Q: A methionine in one of the target's helices meets this nanobody through both packing and a backbone hydrogen bond. The target is a bacterial chemotaxis phosphatase CheX-like domain-containing protein.

Target: MRHSVQEQLCSTFSEVVEKLTFMFGEVVPKDEARAPGRLFTQASMSFTGDLAGTLSVAVPSDTTAEIAANILGIEPEDIESEAMMNDALAEMLNVVCGHVIMAMVGADADFQLQTPVTDYVSEQQYDHMMASDDYATLLLDENPVFLGLILES

Starting nanobody: QLQLVETGGGLVKPGGSLRLSCVVSGFLVTVFNMAWVRQAPGKELEWVSDIRSLNGEIYYADSVKGRFTISTDNAKNTLYLQMSSLKPEDTAVYYCARLRRNDRHSVKYWGQGTQVTVSS

Predicted starting complex, target first:
């Protein structure tokens, strides 16, 4: 991922997430986001139009309740299901994706978003995110987060 | 809001050189196929060169191959055309263009153009 693309992605992600969740994001080197043995939940989605590609975010699964609660404006103990947590993470990604595309293409961007999907992160996917330049690493209120963007030429 | 601003044109003798610049605001040049096109007096638009910044592919029209070099400075969000060994037939208004995705010669946005005149 080119430096200017990563810079815009991380800046837009942090700005949107702060508004939605009141959590502060800080870009960090991969070594500072290392979390061996920790379970992650990933949301991913594709988009087409003036810009095409795939956006993904992976957060520690034990933080998805807090993220969902902040988005929904409720207490974490009022989260009724894993599906509710995953839907909130997917909605966060959907909002981030729209803002990322507009920041890169311009305010008049013409694009179509596919519905995000969520899944647990396998050990192989974790290793891939730690090794690949397609993924940036952040701390979101001290929690490691992987943010991936793959653009089609 | 979107702007493409060309500069660097002028009068030059045959065999001379010029560097055109296109400063872009409102979008990232690194995510688009960017092009230089030109229009000589009384002629149709001619595609000159394009760069597909994401994969690094660069293409030139046969008429300019070996004489012109397209490039970007991603930190300055700027597209360049280095022109050398200029000929009278290179005389034209040169436009910076953002191409539509998946269509090499379909222009979505244009700059105002900069005049290049190659004359004795």
């Amino acid at each position: 991922m080119r430096h200017s693309v990563q810079e815009q992605l991380c800046s837009t992600f942090s700005e949107v997430v702060e508004k939605l969740t009141f959590m502060f994001g800080e870009v960090v080197p991969k070594d500072e986001a290392r979390a061996p043995g920790r379970l992650f939940t990933q949301a991913s989605m594709s988009f087409t139009g003036d810009l095409a590609g795939t956006l993904s975010v992976a957060v520690p699964s034990d933080t998805t309740a807090e993220i969902a609660a902040n988005i929904l404006g409720i207490e974490p103990e009022d989260i009724e299901s894993e599906a509710m947590m995953n839907d909130a993470l997917a909605e966060m990604l959907n909002v981030v994706c729209g803002h990322v595309i507009m920041a890169m293409v311009g305010a008049d961007a013409d694009f179509q978003l596919q519905t995000p999907v969520t899944d647990y992160v396998s050990e192989q996917q974790y290793d891939h995110m730690m090794a690949s330049d397609d993924y940036a690493t952040l701390l979101l209120d001290e929690n490691p987060v992987f943010l991936g963007l793959i653009l089609e030429s | 809001q979107l702007q493409l601003v060309e500069t660097g044109g002028g009068l030059v003798k045959p065999g001379g050189s010029l560097r055109l610049s296109c400063v872009v605001s409102g979008f990232l040049v690194t995510v688009f196929n960017m092009a230089w096109v030109r229009q000589a007096p009384g002629k149709e638009l001619e595609w000159v060169s394009d760069i597909r910044s994401l994969n690094g592919e660069i293409y030139y029209a046969d008429s300019v191959k070996g004489r012109f070099t397209i490039s970007t400075d991603n930190a300055k969000n700027t597209l360049y055309l280095q022109m050398s060994s200029l000929k009278p037939e290179d005389t034209a208004v040169y436009y910076c263009a953002r191409l539509r995705r998946n269509d090499r010669h379909s222009v979505k946005y244009w700059g105002q153009g900069t005049q290049v005149t190659v004359s004795s």

How should I read the variants?

A: The structures are modeled, and every effect on binding is a prediction drawn from them, not a measurement. Each variant is made from the reference, the best design so far, and compared with it. Numbering is sequential along each chain, making that methionine Met104. All mutations are in the nanobody.

Q: What does glutamate in place of Arg101 do?

A: It is predicted to impair binding. In CDR3, the arginine hydrogen-bonds to the backbone of target Gly49. The variant cannot be placed reliably, but glutamate cannot donate that bond and might be repelled by target Asp50.

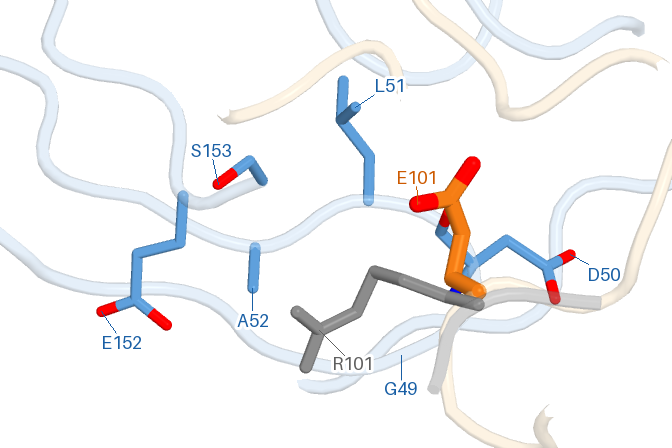
Glutamate (orange) in place of Arg101 (gray), overlaid on the reference pose near target Gly49 and Asp50 (blue). Only one of the repeated predictions is pictured each time, with dashes for its possible hydrogen bonds; some don't hold up in repeat predictions, and the text doesn't count them.

Q: And tryptophan in place of Phe27, with isoleucine in place of Leu28?

A: The pair is predicted to impair binding. In CDR1, Phe27 rests against target Val105, while Leu28 contacts target Gln8 and Met104 and makes that backbone hydrogen bond. Both replacements are hydrophobic, so shape may matter, though no dependable pose shows how.

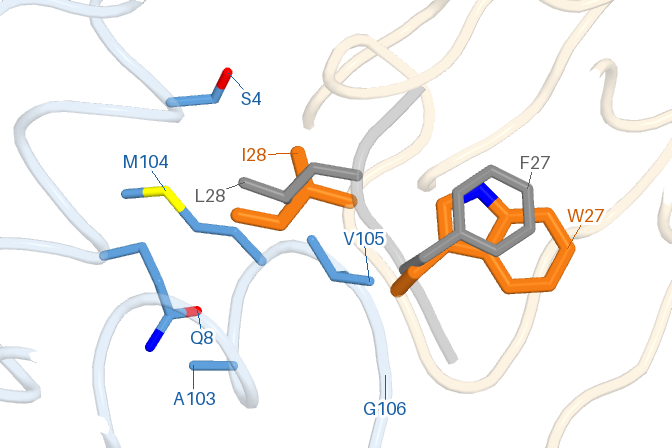
Tryptophan in place of Phe27 and isoleucine in place of Leu28, with target Gln8, Met104 and Val105.

Q: What about glutamine in place of Leu54 and methionine in place of Arg98?

A: Together they are predicted to impair binding. Leu54 in CDR2 lies against target Leu151 and Ser153, and Arg98 in CDR3 hydrogen-bonds to the backbone of target Val105. The new contacts are uncertain, but glutamine is less hydrophobic and methionine lacks a side-chain donor, so either could be responsible.

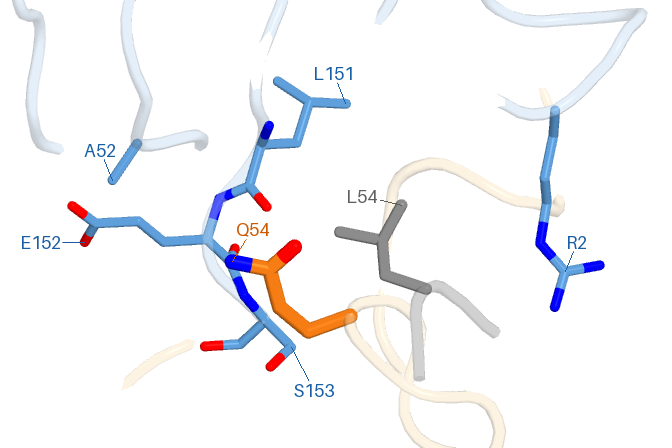
Glutamine in place of Leu54, overlaid on the reference pose near target Leu151 and Ser153.

Q: Suppose glutamine in place of Leu54 comes with tyrosine in place of Asn55?

A: This too is predicted to impair binding. Asn55 only grazes target Ser153, and the variant has no trustworthy pose. Losing the leucine is a plausible common cause, though not an isolated one.

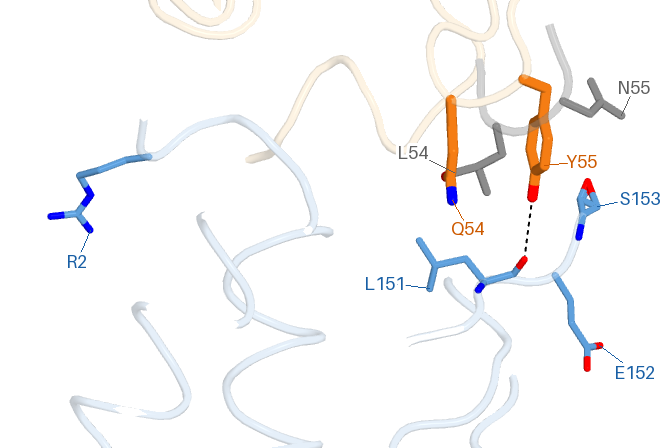
Glutamine in place of Leu54 and tyrosine in place of Asn55, with target Leu151 and Ser153.

Q: And just aspartate in place of Asn55?

A: It is predicted to impair binding. Asparagine's faint contact hardly explains this, and aspartate's position is unresolved. A negative charge may be unwelcome near target Glu152.

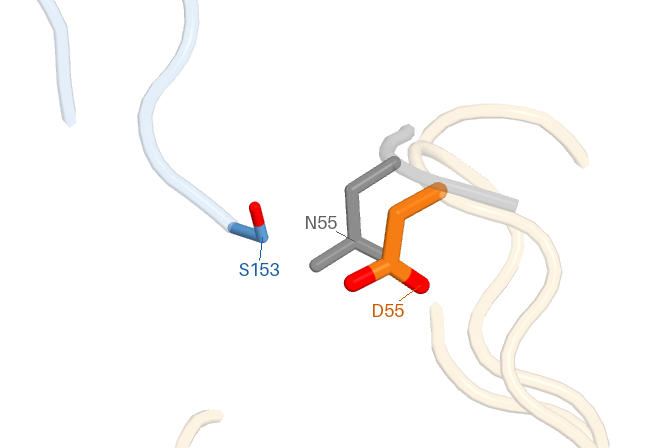
Aspartate in place of Asn55, with target Ser153.

Q: How do alanine in place of Val31 and serine in place of Tyr109 fare?

A: They are predicted to impair binding, so the start remains the reference. Val31 in CDR1 sits against target Leu51, Met104 and Leu151, and Tyr109 in CDR3 hydrogen-bonds to target Asp108. Shorter side chains may not reach these partners, but the model offers no firm placement.

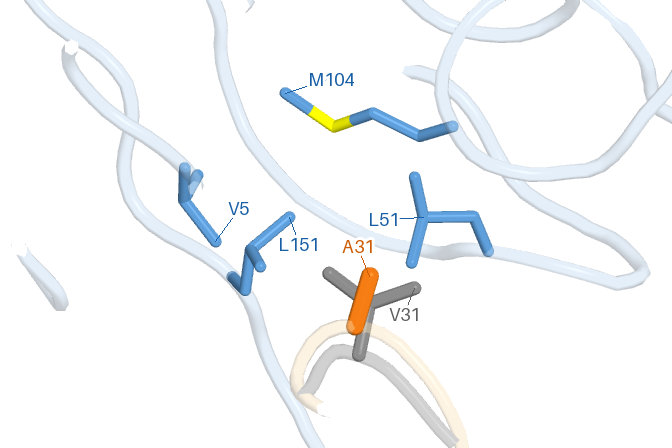
Alanine in place of Val31, with target Leu51, Met104 and Leu151.

Q: What about alanine in place of Thr30?

A: This mutation is predicted to improve binding and joins the reference. Threonine in CDR1 hydrogen-bonds to target Ser4, whereas alanine just brushes target Arg2, Ser4 and Val5. The salt bridge from nanobody Lys108 to target Asp50 also disappears. These losses do not explain the gain; perhaps a smaller residue fits more easily beside the helix.

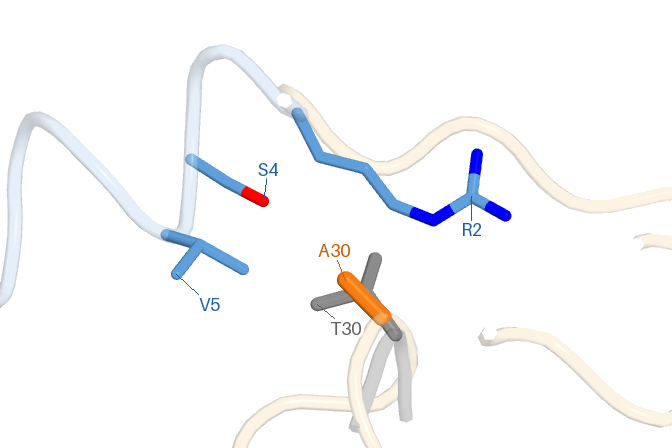
Alanine in place of Thr30, with target Arg2, Ser4 and Val5.

Q: Then tryptophan in place of Ala30, with methionine in place of Arg101?

A: That combination is predicted to impair binding severely. No reliable pose emerges, but tryptophan could crowd the helix that alanine skims, and methionine cannot supply arginine's bond to target Gly49.

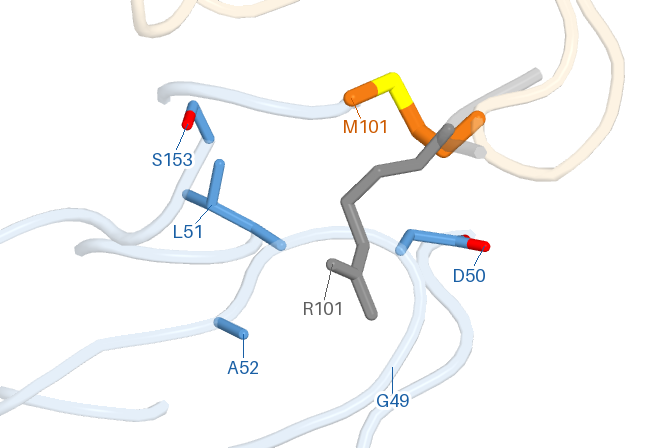
Methionine in place of Arg101, overlaid on the reference pose near target Gly49 and Asp50.

Q: What of glutamine in place of Phe27 and isoleucine in place of Leu28?

A: They are predicted to impair binding greatly. Polar glutamine may cover target Val105 poorly, and isoleucine's branching near the backbone may disturb the bond to target Met104. The geometry is too uncertain to confirm either.

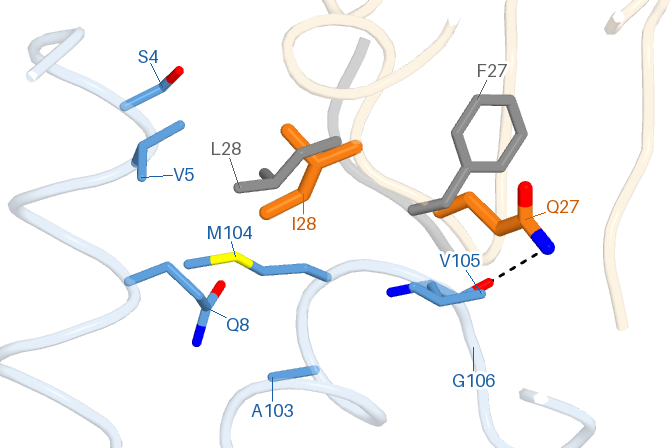
Glutamine in place of Phe27 and isoleucine in place of Leu28, with target Met104 and Val105.

Q: And tyrosine in place of both Phe27 and Ala30?

A: The two are predicted to impair binding sharply. One adds a hydroxyl to the ring that meets target Val105, and the other adds bulk where alanine skims target Ser4. Neither is isolated or placed with confidence.

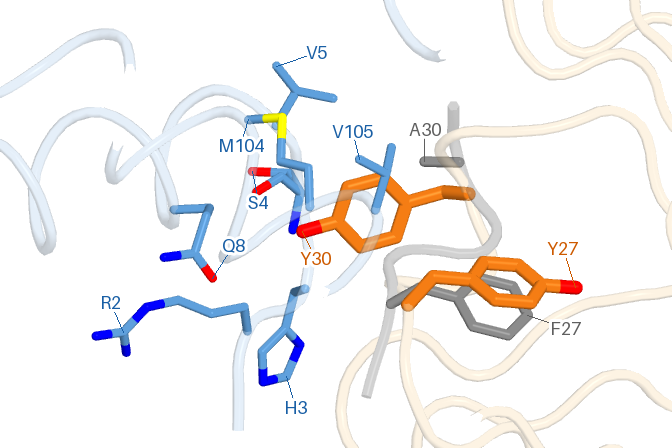
Tyrosine in place of Phe27 and Ala30, with target Ser4, Val5 and Val105.

Q: What happens with asparagine in place of Leu54 and tyrosine in place of Arg101?

A: The pair is predicted to impair binding. Tyrosine trades the bond to target Gly49 for packing against target Asp50, Leu51 and Glu152 and a bond to the Glu152 backbone. The nanobody's Lys108 salt bridge also returns. Asparagine, however, only grazes target Arg2 and Ser153, losing leucine's packing and its backbone hydrogen bond to Arg2 in this reference. The new contacts apparently do not repay the losses.

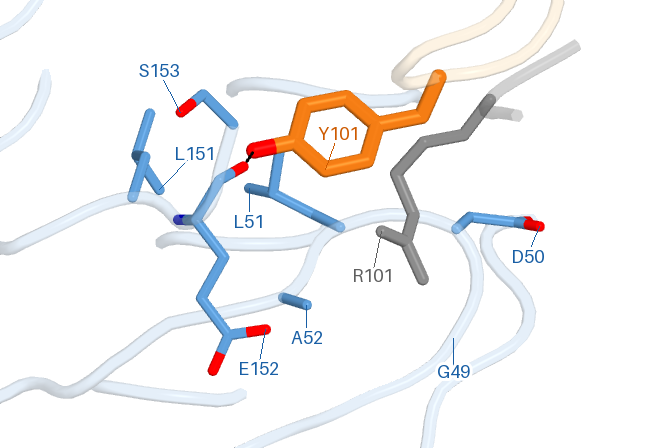
Tyrosine in place of Arg101, with target Asp50, Leu51 and Glu152.

Q: How about alanine in place of Leu28?

A: On its own, it is predicted to impair binding severely. The variant lacks a credible pose. Alanine could in principle keep the backbone bond, which suggests that leucine's side-chain contact with target Gln8 and Met104 is important.

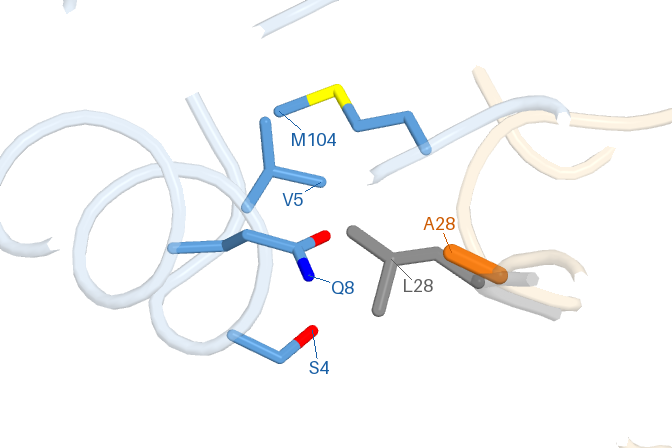
Alanine in place of Leu28, with target Gln8 and Met104.

Q: And isoleucine in place of Gly26, with asparagine in place of Leu54?

A: These are predicted to impair binding greatly. Gly26 in CDR1 lightly touches target Val105 and Gly106. Isoleucine might crowd them or strain its own loop, compounding the loss of leucine, but the arrangement is unresolved.

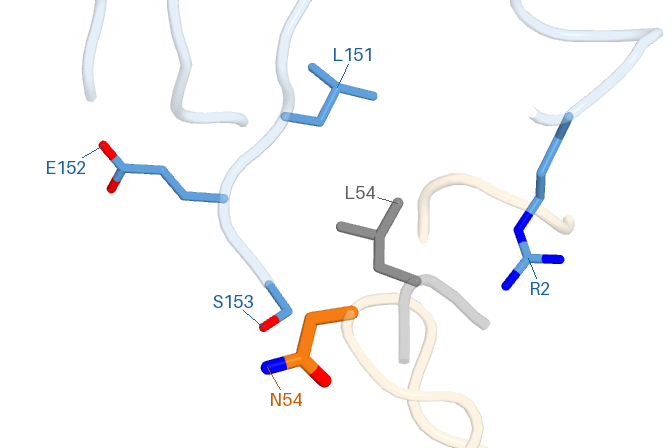
Asparagine in place of Leu54, overlaid on the reference pose near target Arg2, Leu151 and Ser153.

Q: What about valine in place of Phe32 and asparagine in place of Arg52?

A: They are predicted to improve binding greatly, and both carry forward. In CDR1, phenylalanine's packing against target Val105 dwindles to a light touch. In CDR2, Arg52 has no steady target contact, while asparagine brushes target Ser153. Nanobody Asn55 now settles against Ser153 and Lys108 regains its salt bridge, although Leu54 loses its bond to target Arg2. Less bulk may let the loops seat better, but neither mutation can take the credit alone.

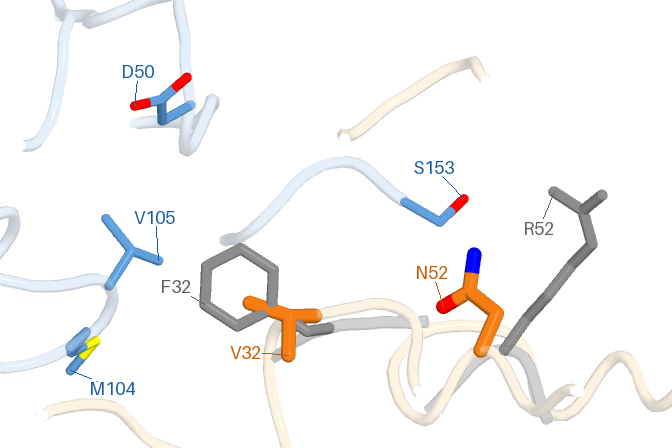
Valine in place of Phe32 and asparagine in place of Arg52, with target Asp50, Val105 and Ser153.

Q: Next, isoleucine in place of Phe27 and threonine in place of Leu54?

A: The pair is predicted to impair binding sharply. Isoleucine still meets target Val105 and threonine keeps target Ser153, but nanobody positions 54 and 31 both lose target Leu151. Added packing, by Val32 on target Val105 and Arg101 on target Gly49 and Asp50, seems a poor substitute for that hydrophobic contact.

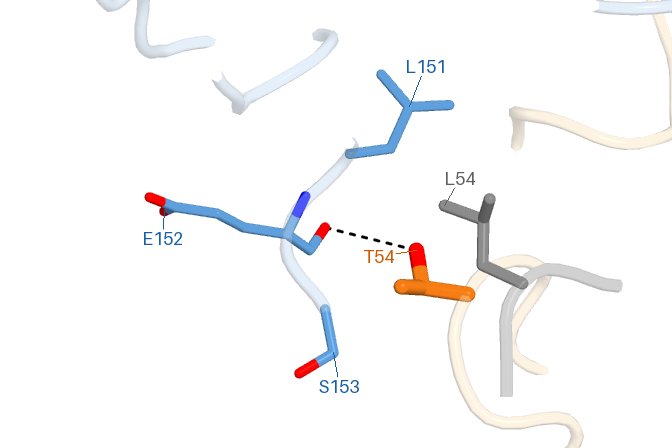
Threonine in place of Leu54, with target Leu151 and Ser153.

Q: What does threonine in place of Arg101 do?

A: It is predicted to impair binding severely. Its placement is unclear, but although threonine can donate a hydrogen bond, it is probably too short to reach target Gly49 as arginine does, and it has no positive charge.

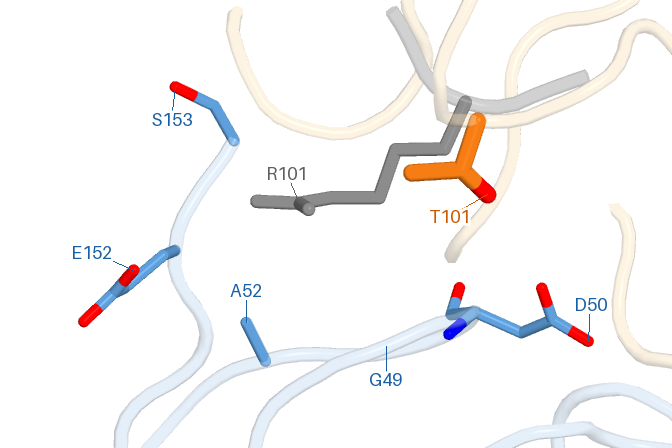
Threonine in place of Arg101, overlaid on the reference pose near target Gly49 and Asp50.

Q: And leucine in place of Phe27?

A: That mutation is predicted to impair binding. Leucine keeps the packing against target Val105, and nanobody Val32 joins in, but Arg101 loses its bond to target Gly49. The phenyl ring's shape may help position the wider interface.

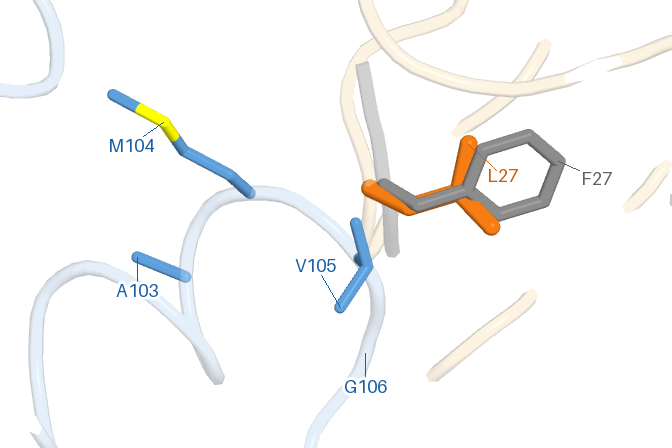
Leucine in place of Phe27, with target Met104 and Val105.

Q: What about proline in place of Ser53 and methionine in place of Tyr109?

A: Together they are predicted to improve binding, and both are kept. Proline retains serine's backbone hydrogen bond to target Arg2, while methionine gives up the bond to target Asp108 and finds no steady partner. The contacts do not explain the gain. Proline may stiffen CDR2, but its share is unknown.

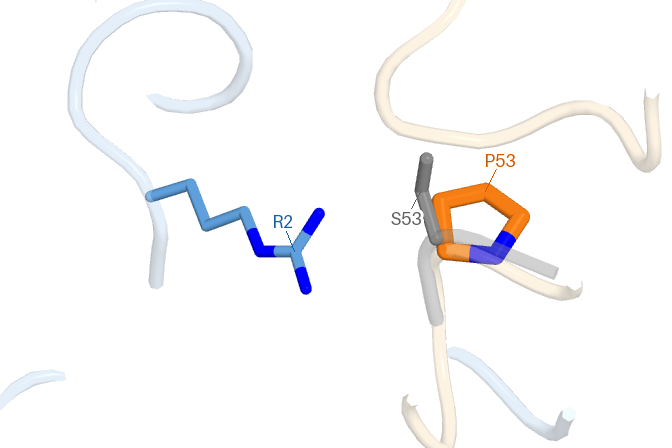
Proline in place of Ser53, with target Arg2.

Q: Which design comes out best overall?

A: That variant does. It carries Ala30, Val32, Asn52, Pro53 and Met109, which together are predicted to improve binding greatly over the start, with a confidently modeled interface.

Its sequence: QLQLVETGGGLVKPGGSLRLSCVVSGFLVAVVNMAWVRQAPGKELEWVSDINPLNGEIYYADSVKGRFTISTDNAKNTLYLQMSSLKPEDTAVYYCARLRRNDRHSVKMWGQGTQVTVSS

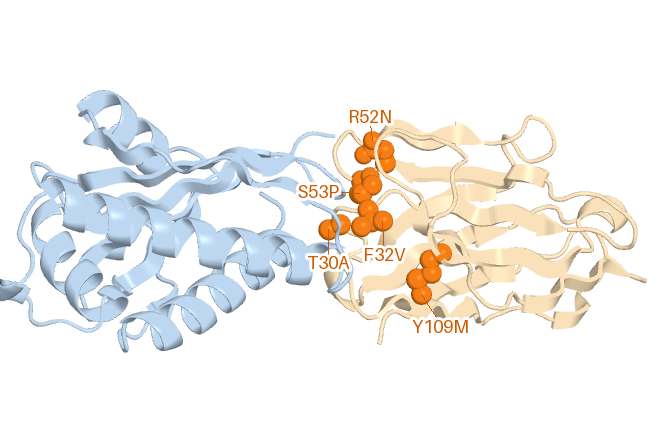
The final complex, with the target pale blue, the nanobody pale orange and side chains that differ from the start as orange spheres.

Q: So what does this target want from a binder?

A: The predictions favor a hydrophobic center: phenylalanine at nanobody position 27 on target Val105, leucine at 28 on target Gln8 and Met104, and valine at 31 and leucine at 54 around target Leu151. Around it, they favor long, positively charged side chains, with Arg98 and Arg101 bonding to the target's backbone and Lys108 pairing with target Asp50. In CDR2, Pro53 holds target Arg2 through its backbone, and neutral Asn55 meets target Ser153.

Single mutations support the choices at 27, 28, 55 and 101, along with a small residue at 30. The rest, including less bulk at 32 and 52, relies on paired mutations or contacts alone. The predictions argue against acidic residues at 55 or 101, shortening 28 or 101, replacing the phenyl ring at 27 and, less directly, polar residues at 54 or large rings at 30.